Tuning a minibinder against a mycobacterial acyl-CoA dehydrogenase

The starting design is a 63-residue minibinder that lays its strands along exposed strands of an acyl-CoA dehydrogenase from Mycolicibacterium and rests its helix against a target helix. All structures and binding changes here are computed, not measured in the lab.

Target: MAVLVDVAADAPGLTVTEQPVLDETRRLATVTAAGVEVDTDAVWHFDGDSDAGMRALTERAALAVACDSLGVAQAMLDTTVSYTGVRQQFGRPIGSFQAVKHACADMLVTISVARQLVSAAIGKPEPRAVSMAKSYATETAVAVAGKAMQLHGGIGYTWESGLHVYLKRAALNRSLYGSPAEHRARIAQRYR

Starting binder: SDEAELVYRRKDGSVGFYVLPKEDIEKLAKGSVVFDVGNIVAGPADDEIEKLIKELAKKNKFN

The predicted pose of the binder on its target:
Amino acid sequence: MAVLVDVAADAPGLTVTEQPVLDETRRLATVTAAGVEVDTDAVWHFDGDSDAGMRALTERAALAVACDSLGVAQAMLDTTVSYTGVRQQFGRPIGSFQAVKHACADMLVTISVARQLVSAAIGKPEPRAVSMAKSYATETAVAVAGKAMQLHGGIGYTWESGLHVYLKRAALNRSLYGSPAEHRARIAQRYR
Amino acid sequence: SDEAELVYRRKDGSVGFYVLPKEDIEKLAKGSVVFDVGNIVAGPADDEIEKLIKELAKKNKFN
């Protein structure tokens, strides 16, 4: 049986290290607890089946992260299409070259798949659908952000472009509420 | 197990809700428990998750 605990920010043994995020309204952190004591006043008990309650909470959290990653991926594609449409090499926009068109098309395809999986999981939230949406959308965001930086060339790695911040957010989302490998293992276990 | 990782950070800097395994529940029933959590990433604040917690769980007000 599982319980939920609420830990004060100043609890002895609790260490909270801020994580940088693009969205100023989001405060992420790495948490370490070493010898943290919880008395029964800080404990929450599920009214019903604790497994079902935990499933509902973790599914809601994982879907929120998947939605955020989908948004990051879309923003990175939009920024890349805009940049490649104005950046010129060899007397023409770099977006006119087939290699760049193919890269942007590949980004669009993976984003479209991620969007379908996220939409399906929102419509019918169940463990398999959530794991598919979470793993795919967060991996898509990392891949798309990395490709966006590559297609921006040298400027893509500058602080002024902001692309590195999007990549960091996508990578953090990938680790939140289960990694893609953890979700794929969950999917595989259900089919054995 | 894989349910032990629901942790998020509130806007005021406090840390919300951990999931404890069954073994720690037995210690908690005896008044208090000391626990360790390695480097776990606390998720962003989410008012809807807070509302869902309050719908699904009750605070132990008699202990």
């Amino acid at each position: 049986m599982a319980v939920l605990v609420d830990v004060a920010a100043d609890a002895p043994g609790l260490t909270v290290t801020e994580q940088p995020v693009l969205d100023e309204t989001r405060r992420l952190a790495t948490v370490t607890a070493a010898g943290v004591e919880v008395d029964t006043d800080a404990v929450w008990h599920f009214d019903g089946d604790s497994d079902a309650g935990m499933r509902a909470l973790t599914e809601r959290a994982a879907l929120a992260v998947a939605c955020d990653s989908l948004g990051v991926a879309q923003a990175m594609l939009d920024t890349t299409v805009s940049y490649t449409g104005v950046r010129q090499q060899f007397g023409r926009p770099i977006g006119s070259f087939q290699a760049v068109k193919h890269a942007c098309a590949d980004m669009l395809v993976t984003i479209s798949v991620a969007r379908q999986l996220v939409s399906a999981a929102i419509g019918k939230p169940e463990p398999r659908a959530v794991s598919m949406a979470k793993s795919y959308a967060t991996e898509t965001a990392v891949a798309v952000a990395g490709k966006a930086m590559q297609l921006h060339g040298g400027i893509g790695y500058t602080w002024e472009s902001g692309l590195h911040v999007y990549l960091k957010r996508a990578a953090l989302n990938r680790s939140l509420y289960g990694s893609p490998a953890e979700h794929r293992a969950r999917i595989a276990q259900r089919y054995r | 197990s894989d349910e032990a990782e629901l942790v998020y950070r509130r806007k005021d800097g406090s840390v919300g809700f951990y999931v404890l395994p069954k073994e720690d529940i037995e210690k908690l029933a005896k008044g208090s428990v000391v626990f360790d959590v390695g480097n776990i990433v606390a998720g962003p604040a989410d008012d809807e998750i807070e509302k869902l917690i309050k719908e699904l769980a009750k605070k132990n007000k008699f202990n």

The binder's second strand pairs with the target's backbone at Val3 and Val5, and its fourth strand and following loop run from target Thr40 to Ala29. The binder helix covers target Trp44, Phe46 and Leu57. Each round makes substitutions in the working design, the best binder so far, and is judged against it.

Round 1 combines Y8F and F35Y. Binder Tyr8 has no consistent contact, while Phe35 sits against target Val7, Ala33, Val36 and Val38. Our model estimates that the pair diminishes binding. The variant cannot be placed reliably, and either substitution could be responsible.

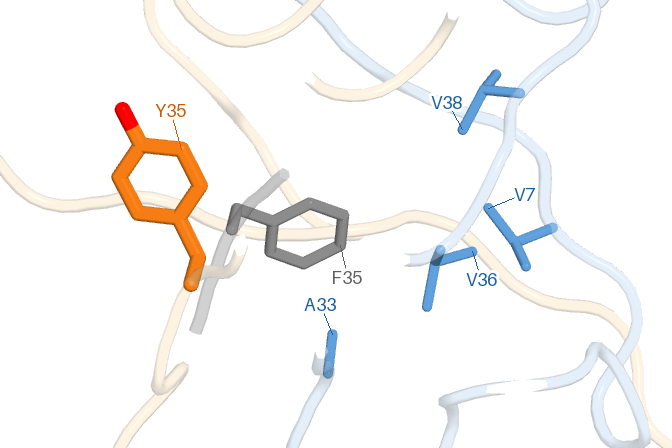
F35Y beside target Val7, Ala33, Val36 and Val38, with the old side chain gray, the new one orange and target residues blue. Each close-up shows one of several predicted models, with close polar atoms joined by dashes; the text follows the consensus of the predictions, so the two can differ.

Round 2 makes D36F and L56V. Binder Asp36 hydrogen-bonds to the backbone of target Gly35, and Leu56 lies against target Phe46, Gly53 and Leu57. As modeled, the pair appears to impair binding. No dependable pose emerges; losing a hydrogen bond or shortening the leucine could each matter.

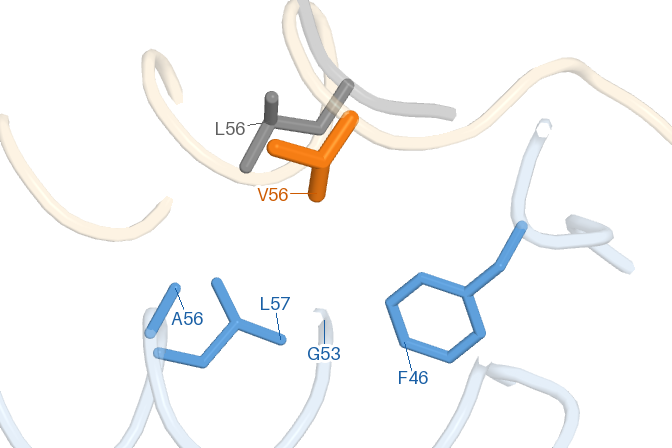
L56V with target Phe46, Gly53, Ala56 and Leu57.

Round 3 tries F35Y alone, in that same cluster of target valines and alanine. Predicted affinity goes down, again without a trustworthy pose. One added hydroxyl is enough, probably because this nonpolar pocket offers it neither room nor a partner.

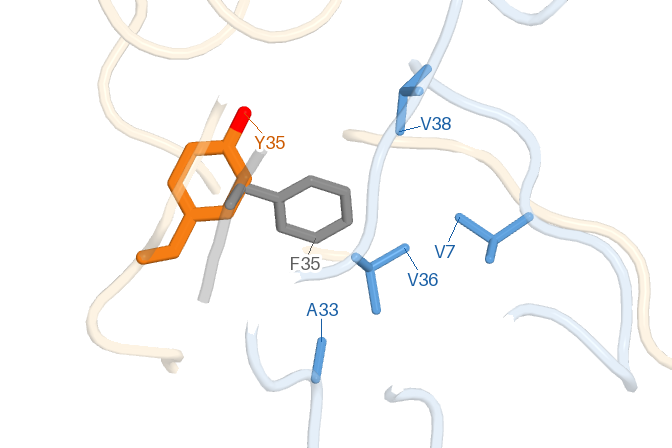
F35Y, overlaid on the earlier pose, with target Val7, Ala33, Val36 and Val38.

Round 4 introduces P44D, at a loop proline touching target Arg26 and Leu28. The model estimates that this boosts binding. The aspartate forms a salt bridge with target Arg27, and an acid plausibly suits this pair of arginines better than proline does. P44D enters the working design.

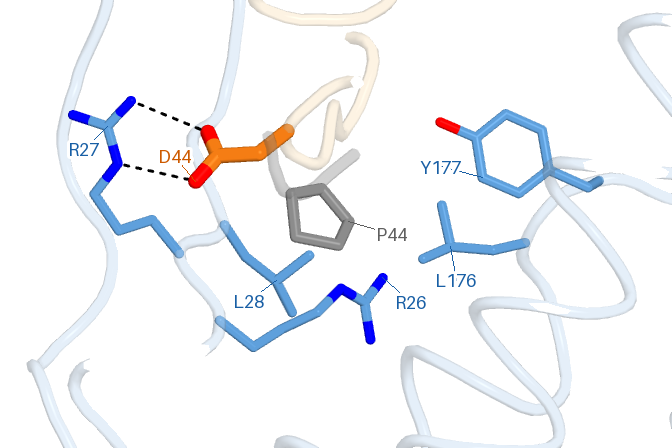
P44D with target Arg26, Arg27, Leu28, Leu176 and Tyr177.

Round 5 pairs R10V with I40V. Binder Arg10 makes a salt bridge with target Asp6, and Ile40 pairs through its backbone with target Val31. The modeled changes appear to impair binding. With no reliable pose, we cannot separate the lost charge from the trimmed side chain.

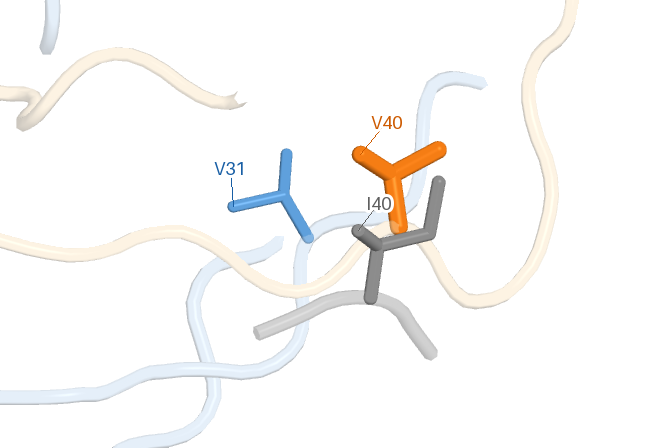
I40V with target Val31.

Round 6 brings Y18F, G43Q and A57V. In the current model, binder Tyr18 touches target Ala2, Leu4, Phe46 and Met54; Gly43 grazes target Arg27, Leu28 and Tyr177; and Ala57 meets target Trp44 and Phe46. Predicted affinity rises sharply. Phe18 contacts target Leu4, Phe46, Met54 and Leu57, Gln43 hydrogen-bonds to target Arg26 and Tyr177, and Val57 adds target His45. Better nonpolar packing and new hydrogen bonds may both contribute, though none of the three can be singled out. All are carried forward.

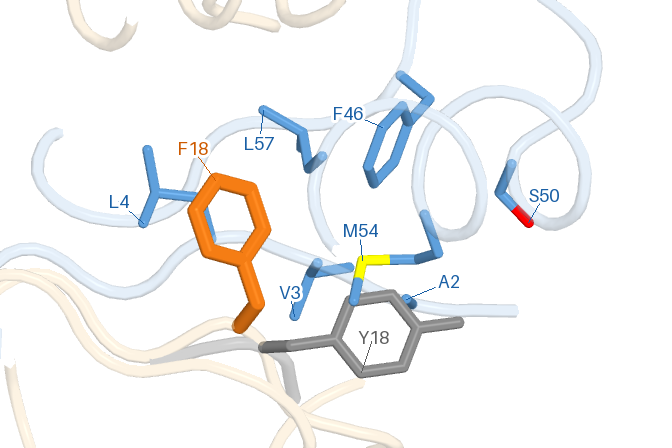
Y18F with target Ala2, Val3, Leu4, Phe46, Ser50, Met54 and Leu57.

Round 7 makes A42E, where the binder alanine shares a backbone hydrogen bond with target Ala29. The model estimates that binding is greatly diminished. The pose shifts and the glutamate finds no stable partner. Despite the nearby target arginines, a long charged side chain seems incompatible with the close backbone approach here.

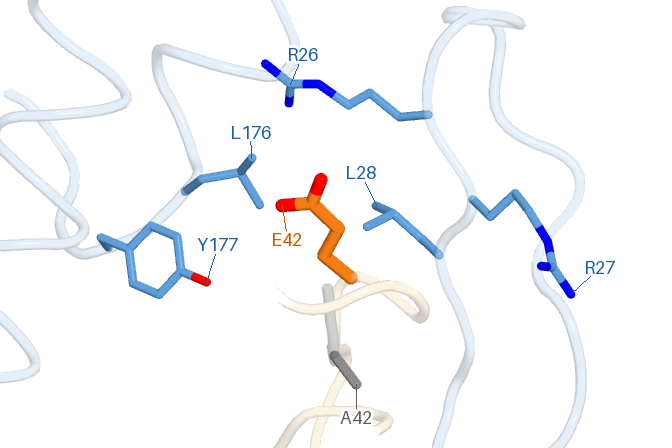
A42E, with the old binder overlaid on the new pose, near target Arg26, Arg27, Leu28, Leu176 and Tyr177.

Round 8 combines S32D and D36W. Binder Ser32 hydrogen-bonds to target Glu37, and Asp36 to the backbone of target Gly35. As modeled, the pair appears to impair binding severely. There is no credible pose to inspect, but an aspartate facing a glutamate invites repulsion, and tryptophan cannot mimic the small acid it replaces.

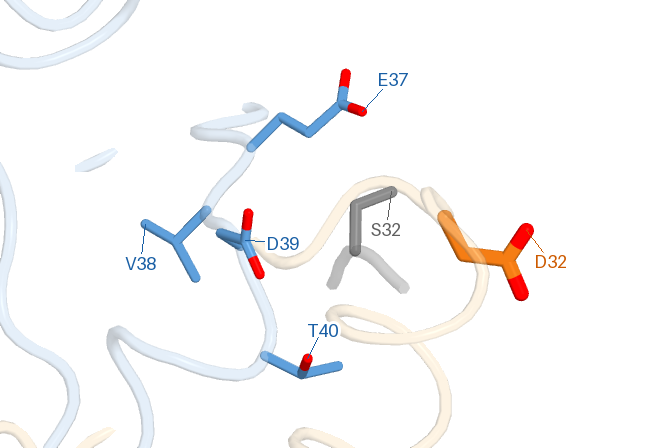
S32D, overlaid on the earlier pose, with target Glu37, Val38, Asp39 and Thr40.

Round 9 makes Y8A, V19A and Q43A. Binder Tyr8 brushes target Leu57 and Ala61, Val19 pairs with the backbone of target Val3, and Gln43 hydrogen-bonds to target Arg26 and Tyr177. Predicted affinity falls steeply. Ala8 has no lasting contact, Ala19 touches target Met54, and Ala43 loses both hydrogen bonds. The second strand also rearranges its pairing, so the cost may be spread across several sites.

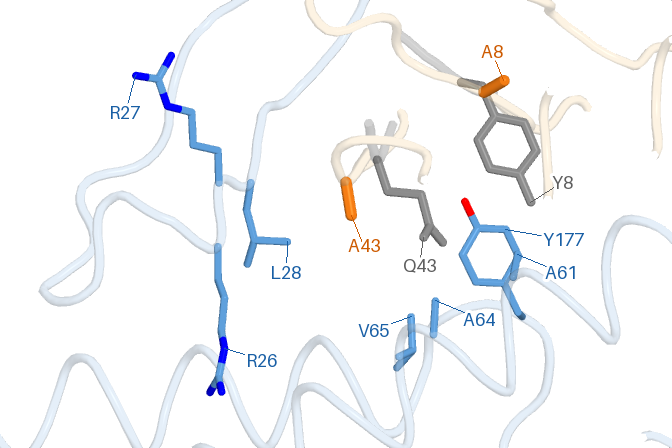
Q43A and Y8A with target Arg26, Arg27, Leu28, Ala61, Ala64, Val65 and Tyr177.

Round 10 tries S32M, at the serine bonded to target Glu37, and L52I, at a leucine resting on target Leu57. The model estimates a large loss of binding. Ile52 keeps its contact, while Met32 spreads over target Glu37, Val38 and Asp39 without the hydrogen bond. A greasy side chain between acids is the likelier culprit, although it is not tested alone.

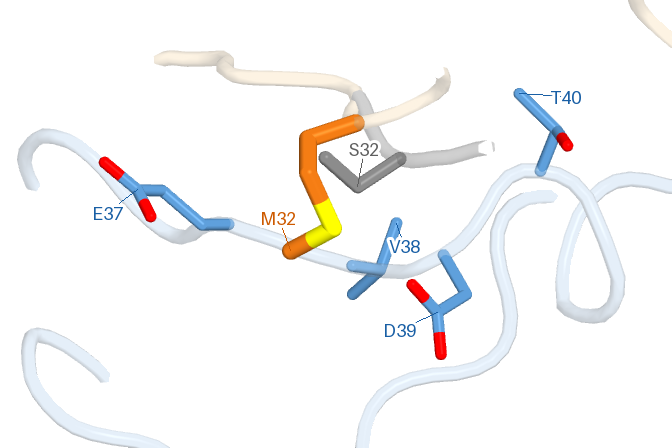
S32M with target Glu37, Val38, Asp39 and Thr40.

Round 11 makes G16F and V34R. Binder Gly16 only skims target Leu4, Val5 and Asp6, and Val34 touches target Gly35 and Glu37. The modeled pair appears to enhance binding. Phe16 pairs with the backbone of target Val7 and covers target Ala9, Leu14, Val16 and Val31, whereas Arg34 touches just target Gly35. Filling that hydrophobic patch is an attractive explanation, but the two come together, and both are kept.

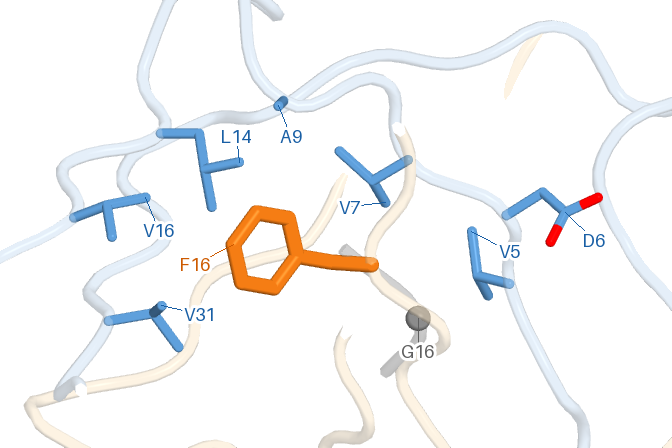
G16F with target Val5, Asp6, Val7, Ala9, Leu14, Val16 and Val31.

Round 12 tests L56Q, at the leucine against target Phe46, Gly53 and Leu57. Predicted affinity goes down. Glutamine keeps the first two contacts and the backbone bond to target Asp47 but loses Leu57. The site seems to want leucine's nonpolar reach, which would also fit the earlier valine variant.

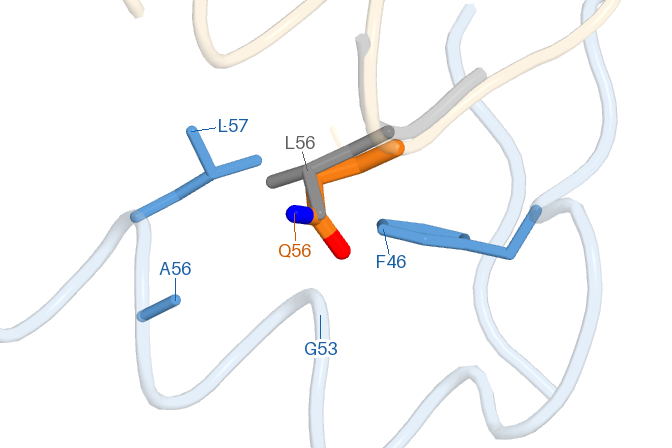
L56Q with target Phe46, Gly53, Ala56 and Leu57.

Round 13 combines F17R, F35S and I49Q. Binder Phe17 touches target Leu4 and Asp6, Phe35 sits among target Val5, Val7, Ala33 and Val36, and Ile49 meets target Arg60. The model estimates that binding is strongly diminished. Arg17 gains a salt bridge to target Asp6 and Gln49 stays on Arg60, but Ser35 loses both packing and backbone pairing. Emptying that pocket probably outweighs the new charge pair, though the substitutions are not separated.

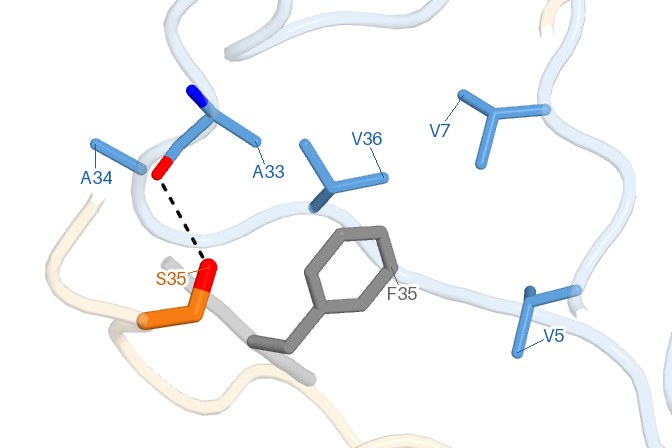
F35S with target Val5, Val7, Ala33, Ala34 and Val36.

Round 14 makes G13F and V19Y. Binder Gly13 lightly touches target Ala9, and Val19 now nestles against target Leu4, Phe46 and Met54. As modeled, the pair appears to impair binding. Phe13 bonds to the backbone of target Ala9, while Tyr19 moves over to target Val3 and Val5. The strand seems to slip in register, perhaps because tyrosine is too large for the valine's site.

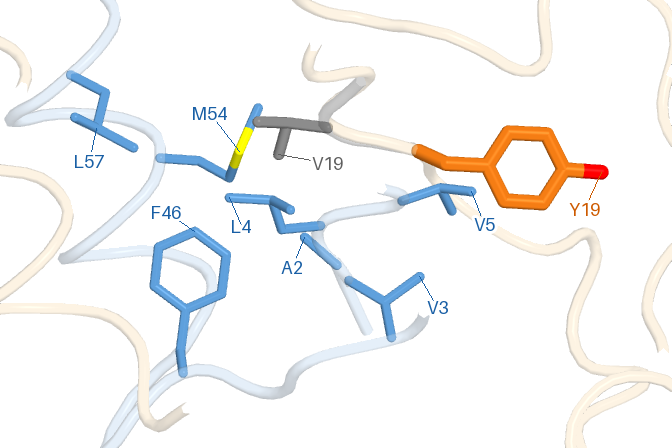
V19Y with target Ala2, Val3, Leu4, Val5, Phe46, Met54 and Leu57.

Round 15 brings D2G, Q43I and V57A. Binder Asp2 has no regular contact, Gln43 touches target Ala61 and hydrogen-bonds to target Tyr177, and Val57 meets target Leu4, Trp44, His45 and Phe46. Predicted affinity drops. Gly2 stays off the interface, Ile43 keeps the packing without the hydrogen bond, and Ala57 gives up target Leu4 and His45. Either loss could account for it.

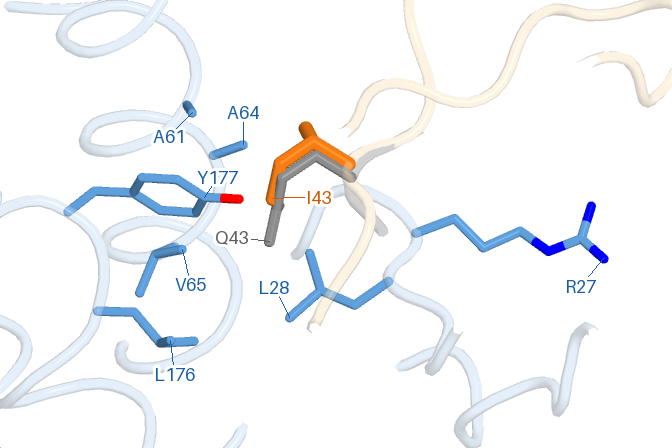
Q43I with target Arg27, Leu28, Ala61, Ala64, Val65, Leu176 and Tyr177.

Round 16 tries V37A, where the binder valine pairs with the backbone of target Ala33. The model estimates that this diminishes binding. Alanine keeps that bond, so the local contacts do not explain the result; its weaker preference for strands might.

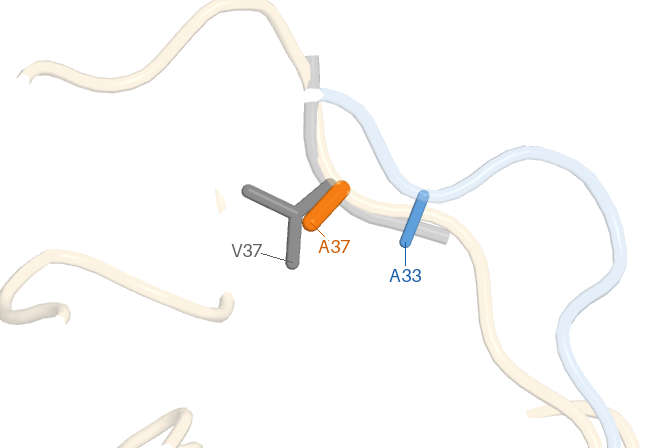
V37A with target Ala33.

The best design overall is the one from round 11, carrying G16F, Y18F, V34R, G43Q, P44D and A57V. It is predicted to bind far better than the start, with a confidently modeled interface.

Final binder: SDEAELVYRRKDGSVFFFVLPKEDIEKLAKGSVRFDVGNIVAQDADDEIEKLIKELVKKNKFN

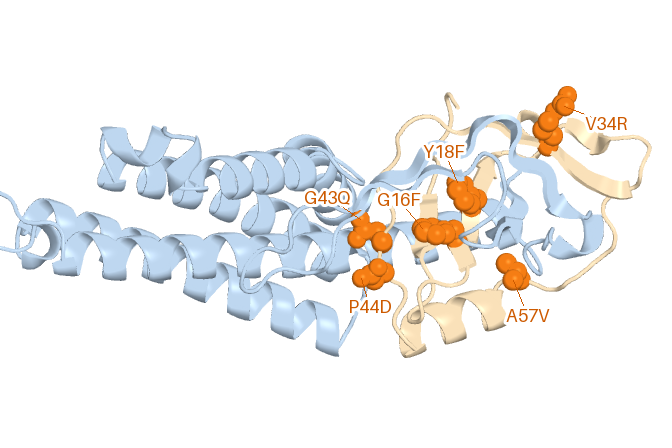
The final complex, with the target pale blue, the binder pale orange and side chains that differ from the start as orange spheres.

The predictions favor a binder that pairs with the target's strand edges and covers the nonpolar patches beside them. Binder Phe35 suits the pocket around target Val7 and Val36, with Phe16 and Phe18 nearby on target Leu14 and Val31. The second strand's register varies between models, so its exact contacts deserve caution. Binder Val19, Leu56 and Val57 supply aliphatic packing around target Phe46. Polar partners in the favored design are binder Asp44 for target Arg27, Gln43 for target Tyr177 and Ser32 for target Glu37.

The single substitutions argue against a hydroxyl on the ring at binder position 35, a polar side chain at 56, a long acid at 42 and trimming the valine at 37. With less certainty, since they come in combinations, the predictions also discourage giving up the hydrogen bonds made by binder Ser32, Asp36 and Gln43.